Designing a nanobody against a CGGC domain-containing protein

Target, a CGGC domain-containing protein: MKKIAILACKMIREQNLCPADAKCLVALSRKEGEFERYKNDDVSILGIMDCGGCEGNKTRAICSLLLFKTQLVALKENIDVLHIGTCMMKFCPRKDDIIAAVKEKAGIEIIEGTHKYAPPTIFGN

Starting nanobody, numbered sequentially along the chain: QVQLVESGGGLVQAGGSLRLSCAASGFTVYDSYSAWYRQAPGKEREWVAAIGPYGLYTKYADSVKGRFTISRDNAKNTVYLQMNSLKPEDTAVYYCYVVYDERYWGQGTQVTVSA

In silico complex, binder last:
């Protein structure tokens, strides 16, 4: 059983450019995109967190990660892999700084990407 | 194709005002997320202000709250940054940033605030 979490872009979530995190959840259910690595594994998602917002998002992402890990410990859980959401990889101007900071604090495998579906607009055009 | 054209930068004395414009073509700014970022020499690019799709959301960095106002004119398909009570620390290259189907950056416009 692989236990995973996703770090998504706060801007994309807050603006409803990916309602209900559906692209990540559908891709995981189908084991598509970066989730193809789990094709022959059982996988469980324990949460979708975000970077906390575009002002100071490096610090906020670290805080979000630490709070999430603390809650998991209280639930006697852990994660094996943190996926950086495709929304963050494509659209966050600070992605490299955030990934480096999160990698330093995560203590687990970081995978860059989730789905490979179309951009954030819900209308497709 | 999507294009962003910025204007309105320049030199101004402290306490003065400038209005930056970001004119968009190839999509409707009303349907997009628009933001202003700035970068001073030797510093990281920082987020300044944002206006969300349909006008439901505006947000500002703490350093500019009460002094800067982001807005848009849907008829002109243009996003604005009204900058009042300018300070020397506001000196930077200002970039328009838009997310619609992809991410788009303007070329940047220099704002210089002299003491």
């Amino acid at each position: 059983m692989k236990k995973i979490a996703i770090l998504a872009c706060k801007m994309i979530r807050e603006q409803n450019l990916c309602p209900a995190d559906a692209k990540c959840l559908v891709a995981l259910s189908r084991k598509e995109g970066e989730f193809e690595r789990y094709k022959n594994d059982d996988v469980s998602i324990l949460g979708i967190m975000d970077c906390g917002g575009c002002e100071g998002n490096k610090t906020r992402a670290i805080c979000s990660l630490l709070l999430f890990k603390t809650q998991l410990v209280a639930l006697k859980e852990n994660i094996d892999v943190l996926h950086i959401g495709t929304c963050m990889m494509k659209f966050c101007p600070r992605k490299d700084d955030i990934i480096a900071a999160v990698k330093e604090k995560a203590g687990i495998e970081i995978i860059e990407g989730t789905h490979k579906y179309a951009p954030p607009t819900i209308f497709g055009n | 194709q999507v294009q962003l054209v910025e204007s309105g930068g320049g030199l101004v004395q402290a306490g003065g005002s400038l209005r930056l414009s970001c004119a968009a073509s190839g999509f409707t700014v009303y349907d997009s997320y628009s933001a202003w970022y700035r970068q001073a020499p030797g510093k990281e690019r920082e987020w300044v202000a944002a206006i969300g799709p349909y006008g439901l959301y505006t947000k500002y960095a703490d350093s500019v709250k009460g002094r800067f106002t982001i807005s848009r004119d849907n008829a002109k398909n243009t996003v604005y940054l009204q900058m009042n009570s300018l300070k020397p620390e506001d000196t930077a290259v200002y970039y328009c940033y838009v997310v619609y189907d992809e991410r788009y950056w303007g070329q940047g416009t220099q704002v210089t605030v002299s003491a």

All structures and binding outcomes here are computed predictions, and none comes from an experiment.

1. What does E102D+R103L do in the binder's CDR3? The starting design, our reference, has no reliable placement on the target, so its contacts are unknown. Prediction: This design is expected to be a weaker binder. It shortens an acid and removes a positive charge, but it too lacks a dependable pose to explain the result.

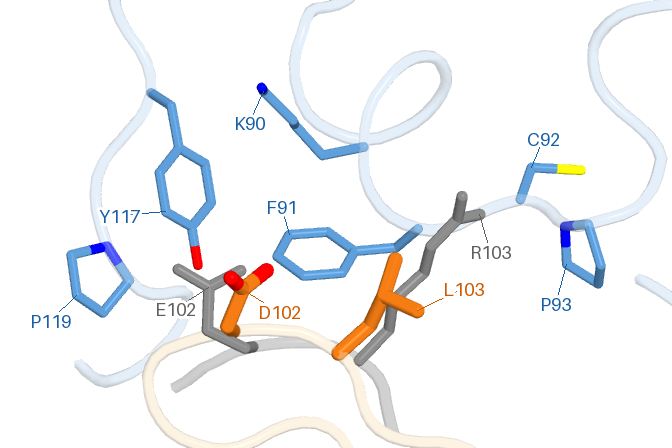
E102D+R103L with target Lys90, Phe91 and Pro119, showing old side chains in gray, new ones in orange and target residues in blue. Each close-up shows one of several predicted models, with close polar atoms joined by dashes; some don't hold up in repeat predictions, and the text doesn't count them.

2. How does Y100F+R103K fare, removing a hydroxyl from CDR3 while keeping its charge? Prediction: A loss is expected. Both replacements are conservative, and the pose remains too uncertain to suggest a cause.

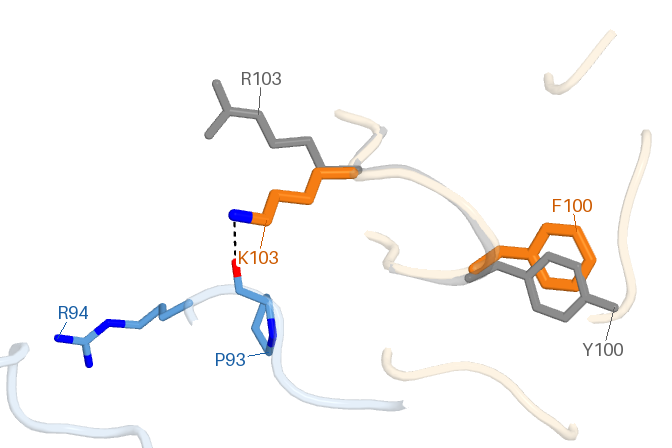
Y100F+R103K with target Pro93 and Arg94, the old binder overlaid on the new pose.

3. What follows from G52D+R103Y, which puts an acid in CDR2 and an aromatic ring in CDR3? Prediction: Binding is expected to weaken. Losing glycine may restrict CDR2, though there are no trustworthy contacts to check this against.

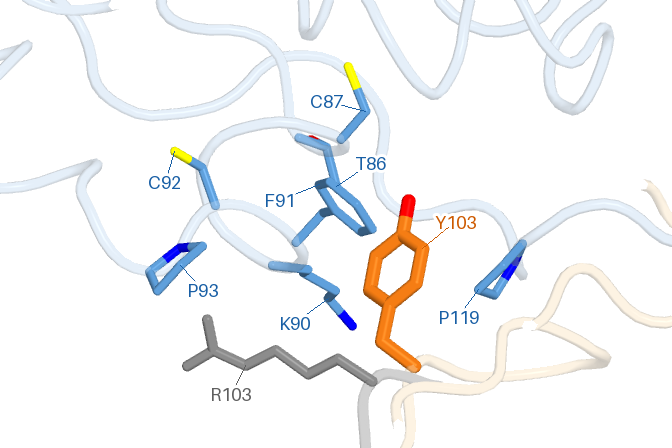
R103Y with target residues including Lys90, Phe91 and Pro93.

4. What if the same tyrosine accompanies a larger CDR2 ring, in Y57W+R103Y? Prediction: This is also a predicted loss, with the pose unresolved. Both designs containing R103Y fall behind, but neither tests it alone.

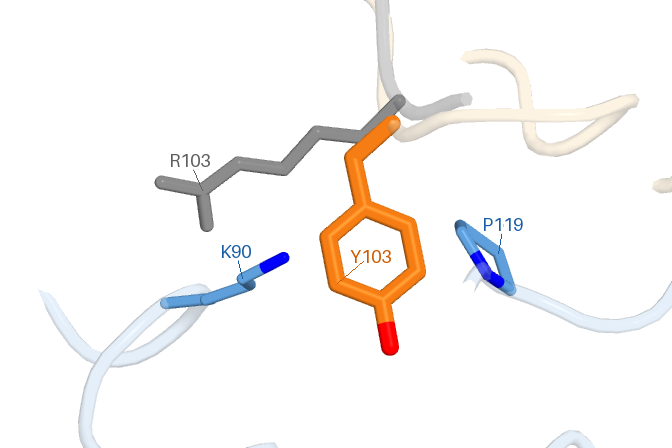
R103Y with target Lys90 and Pro119, the old binder overlaid on the new pose.

5. How does the binder respond to Y54D+Y97M, which replaces a tyrosine in each of CDR2 and CDR3? Prediction: It is expected to be a weaker binder. Aromatic surface may matter, but the uncertain placement cannot show where.

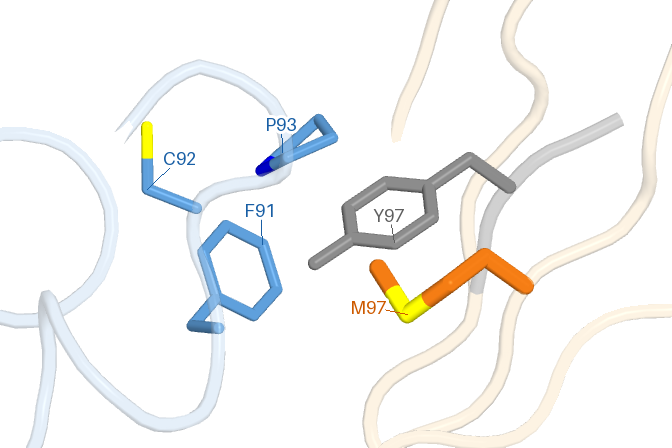
Y97M with target Phe91, Cys92 and Pro93.

6. What comes of Y33W+D101S, enlarging a CDR1 ring and removing a CDR3 acid? Prediction: Expected binding is about the same, and the reference stays. With no clear pose, two harmless replacements cannot be told from two that cancel.

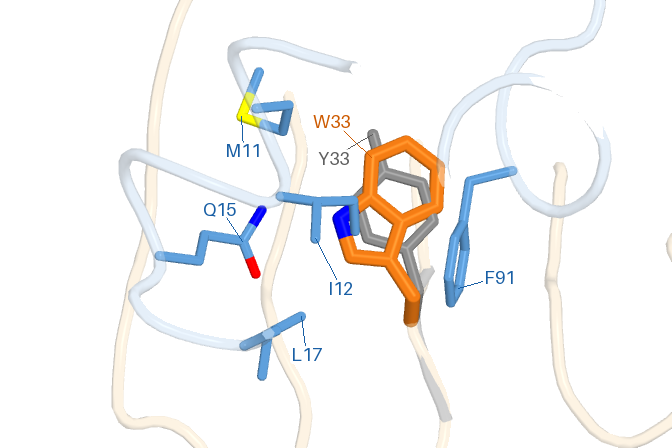
Y33W with target Met11, Gln15 and Phe91, the old binder overlaid on the new pose.

7. What happens when Y97R+R103G moves arginine to an earlier position in CDR3? Prediction: The computed result is a loss. Glycine could loosen the loop, or the tyrosine ring could be missed, but no reliable contacts support either idea.

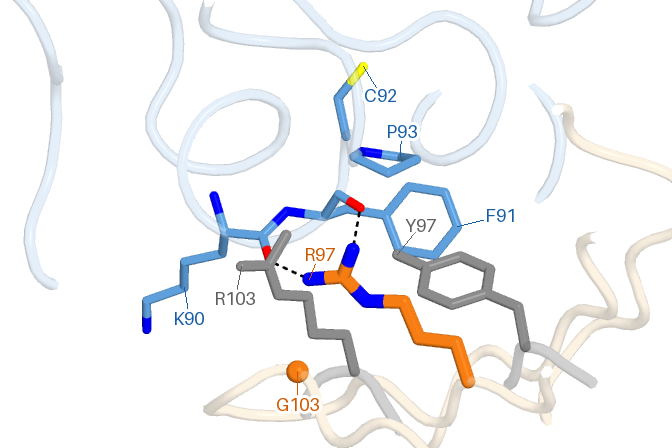
Y97R+R103G with target Lys90, Phe91, Cys92 and Pro93.

8. How does CDR2 take G52Q+Y57T, which adds one side chain and shrinks another? Prediction: A weaker binder is expected, so the starting design remains the reference. The placement is still doubtful and offers no explanation.

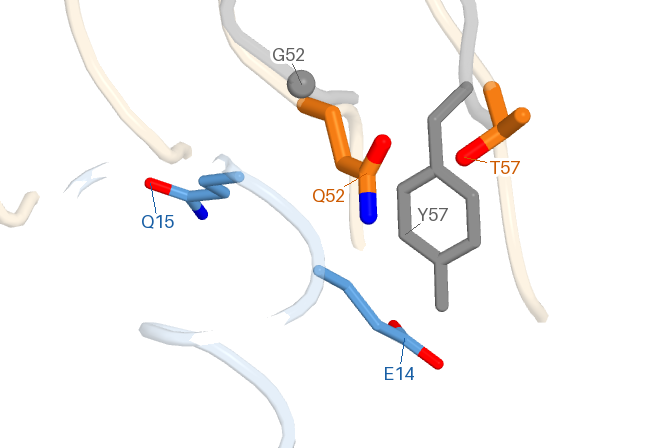
G52Q+Y57T with target Glu14 and Gln15.

9. What does P53K+L56N do, exchanging CDR2's rigid proline and a hydrophobic leucine for polar residues? Prediction: This design is expected to be a stronger binder and becomes the reference. A credible pose emerges, with binder Lys53 against target Ile122 and binder Asn56 making no consistent contact. Removing proline may let the loop settle differently, although either replacement could be responsible.

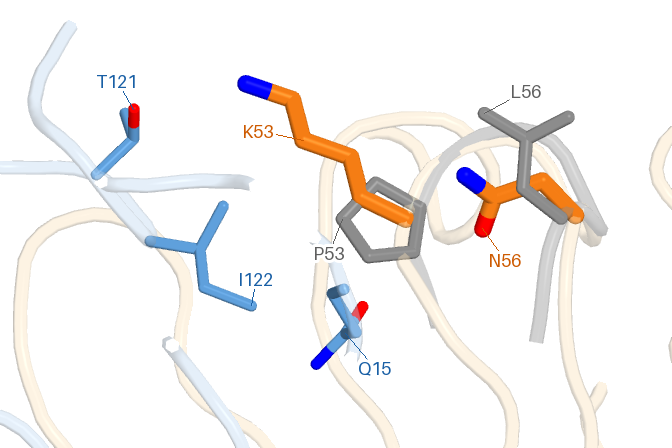
P53K+L56N with target Gln15, Thr121 and Ile122, the old binder overlaid on the new pose.

10. What is the effect of Y33M+D101Y? Binder Tyr33 rests against target Met11, while binder Asp101 has no regular partner on the target. Prediction: A loss is expected. The pose becomes uncertain again, perhaps because flexible methionine cannot stand in for the flat ring, or because tyrosine fits poorly at position 101.

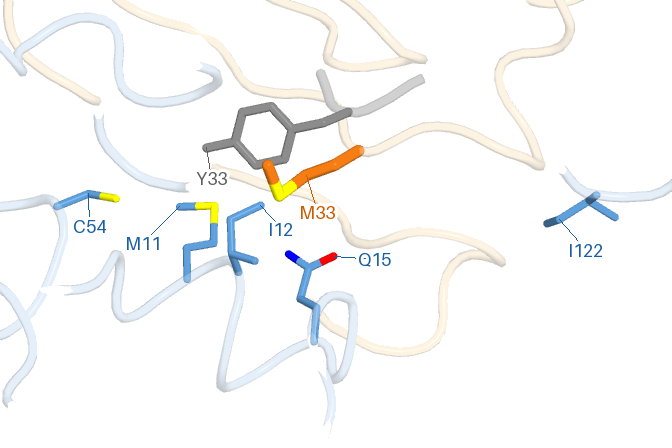
Y33M with target residues including Met11, Gln15 and Cys54.

11. How does G55D+R103S compare? Binder Gly55 makes no lasting contact. Binder Arg103 lies against target Lys90, Phe91 and Lys95, close to the last one's positive charge, and hydrogen-bonds to the backbone of target Cys92. Prediction: A large predicted gain makes this the reference. Binder Ser103 keeps only the contact with target Phe91, and binder Asp55 finds no steady partner. The pose shifts: target Gln15 gains hydrogen bonds from binder Asn56, Tyr57 and the Lys53 backbone, while binder Arg45 loses its backbone bond to target Arg94. Relief of charge repulsion may allow this shift, though Asp55 could also reshape CDR2.

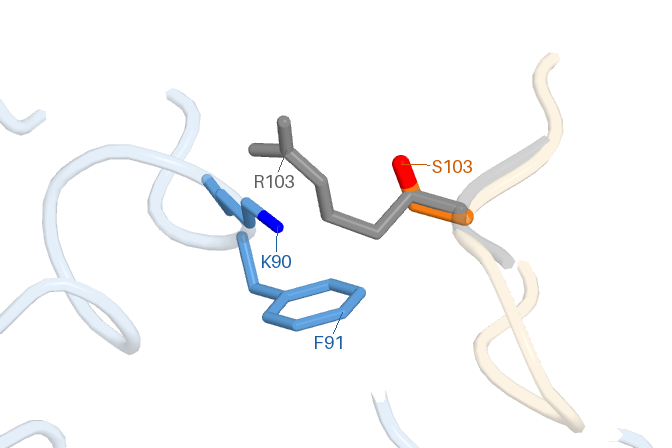
R103S with target Lys90 and Phe91, the old binder overlaid on the new pose.

12. What about D101K+S103L? Binder Asp101 only grazes target Phe91 and Pro119, and binder Ser103 sits against that same phenylalanine. Prediction: The design is expected to be a stronger binder, and both replacements carry forward. Binder Leu103 holds the contact with target Phe91, while binder Lys101 just brushes target Phe91, Pro119, Pro120 and Asn125. Binder Tyr97 now also meets target Met11. Leucine plausibly suits the aromatic ring better than serine, but its effect is not isolated, and its presence in design 1 suggests that context matters.

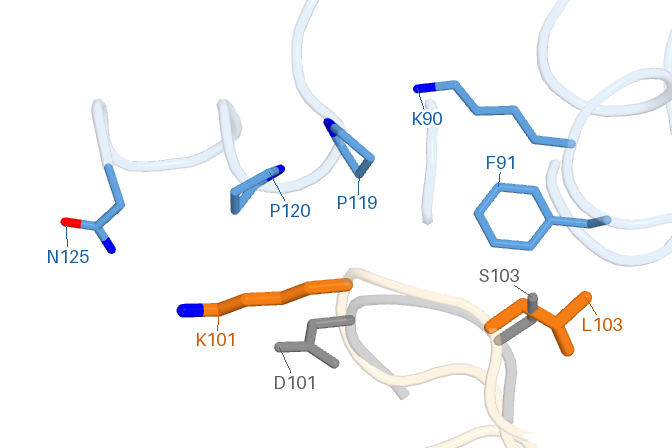
D101K+S103L with target Phe91, Pro119, Pro120 and Asn125.

13. What does V99L+L103K change, given that binder Val99 and Leu103 both lean on target Phe91? Prediction: The predicted loss is large. Binder Leu99 reaches target Met11, Leu17 and Phe91, and binder Lys103 touches target Phe91 and hydrogen-bonds to the target's Lys90 backbone. However, binder Tyr97 loses target Met11. The bulkier leucine may displace that tyrosine, or lysine may bring unwelcome charge near the target's lysines, outweighing the added contacts.

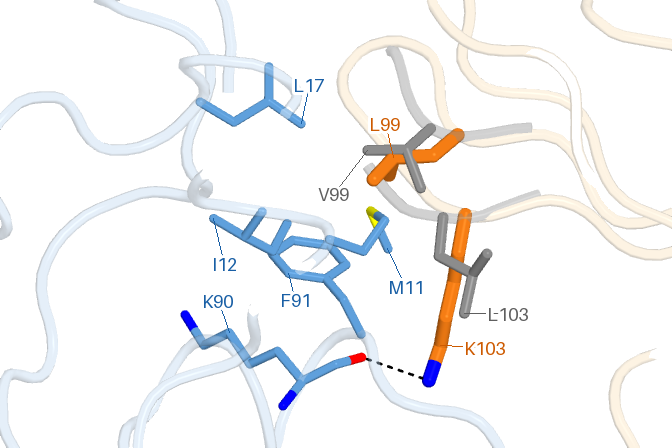
V99L+L103K with target Met11, Leu17, Lys90 and Phe91.

14. How does K53P+N56E fare? Binder Lys53 lies against target Leu17, and both its backbone and binder Asn56 hydrogen-bond to target Gln15. Prediction: A much weaker binder is expected. No reliable pose remains. Restoring proline constrains the backbone and removes its amide hydrogen, while glutamate's side chain cannot donate a hydrogen bond as asparagine's can, so either might disrupt the bonds to target Gln15.

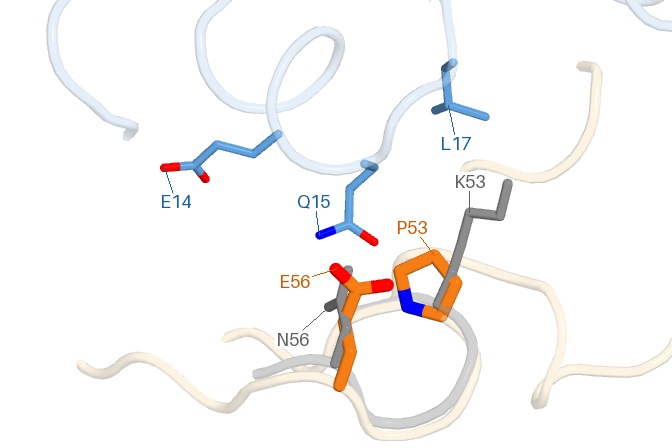
K53P+N56E overlaid on the reference pose, with target Glu14, Gln15 and Leu17.

15. What results from Y33H+K59T? Binder Tyr33 contacts target Met11 and Gln15, and binder Lys59 forms a salt bridge with target Glu14. Prediction: Computed binding falls sharply. The binder can no longer be placed with confidence. A smaller, more polar ring and the missing positive charge may both loosen its hold on this target helix.

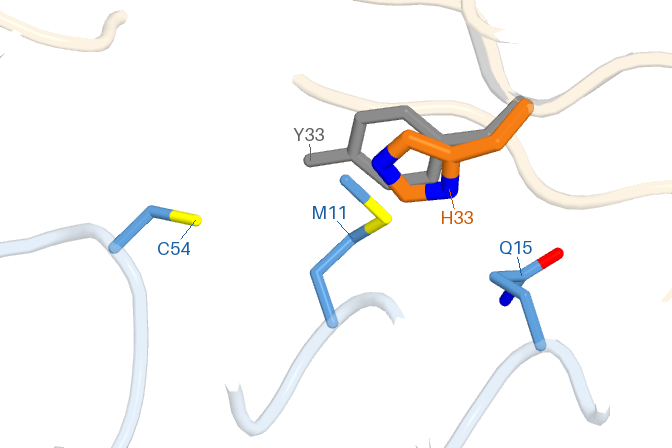
Y33H overlaid on the reference pose, with target Met11, Gln15 and Cys54.

16. Where does N56L+E102I lead? Binder Asn56 hydrogen-bonds to target Gln15, and binder Glu102 rests on target Pro119. Prediction: It brings a large predicted loss. Binder Leu56 makes no steady contact, and binder Ile102 only skims target Phe91 and Pro119. Binder Tyr57 moves its packing from target Glu14 to Gln15. Leucine's side chain cannot hydrogen-bond, which probably hurts, although the looser CDR3 contact may contribute.

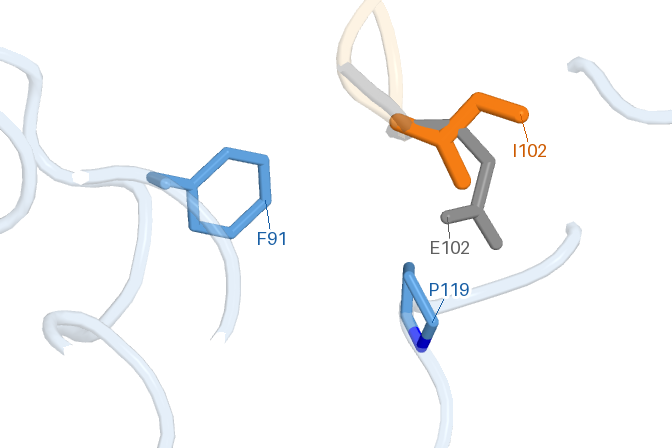
E102I with target Phe91 and Pro119.

17. What happens with Y33E+Y97W? Both binder tyrosines touch target Met11; the first also meets target Gln15, and the second hydrogen-bonds to the target's Phe91 backbone. Prediction: This is expected to be a far weaker binder. Its pose is uncertain. Charged glutamate is likely a poor partner for methionine, and tryptophan is bulkier than tyrosine and lacks its hydroxyl.

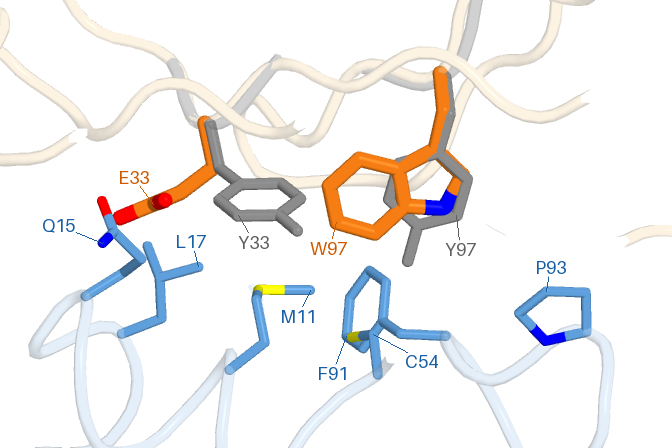
Y33E+Y97W overlaid on the reference pose, with target Met11, Gln15 and Phe91.

18. How do the aromatic replacements K53W+L103F compare? Binder Lys53 touches target Leu17 and bonds through its backbone to target Gln15, while binder Leu103 contacts target Phe91. Prediction: A large loss is expected. The new contacts cannot be assigned, but either rigid ring may be too bulky for a site that accepts a more adaptable chain.

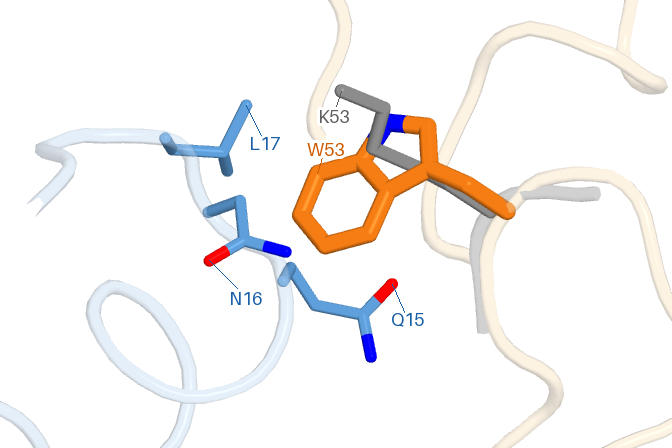
K53W overlaid on the reference pose, with target Gln15, Asn16 and Leu17.

The best design overall is design 12, which differs from the start by P53K+G55D+L56N+D101K+R103L. It has a confidently modelled interface and is expected to be a much stronger binder than the starting nanobody.

Final sequence: QVQLVESGGGLVQAGGSLRLSCAASGFTVYDSYSAWYRQAPGKEREWVAAIGKYDNYTKYADSVKGRFTISRDNAKNTVYLQMNSLKPEDTAVYYCYVVYKELYWGQGTQVTVSA

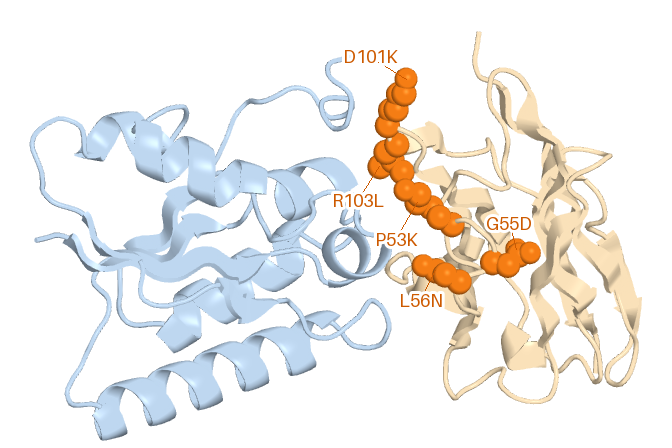
The final complex, with the target in pale blue, the binder in pale orange and side chains that differ from the start as orange spheres.

The predictions favor polar CDR2 partners for the target's helical Glu14 and Gln15. Binder Asn56, Tyr57 and the Lys53 backbone hydrogen-bond to the glutamine, while binder Tyr57 and a positive Lys59 engage the glutamate. For target Met11 and Phe91, they favor tyrosines at binder positions 33 and 97 and modest aliphatic side chains at 99 and 103, namely valine and leucine. Binder Glu102 adds packing against target Pro119.

The binder's framework also contributes contacts, though these are never varied: Tyr37 and Trp105 meet target Pro93, Glu44 meets target Arg94, and Trp47, Ala61 and Asp62 gather at target Glu55.

Because the replacements come in pairs, advice on any single position is an inference. With that limit, the predictions favor avoiding proline or tryptophan at binder position 53, leucine or glutamate at 56, extra bulk at 99, and positive charge or aromatic rings at 103, while keeping the binder's Lys59 salt bridge and its two tyrosines against target Met11.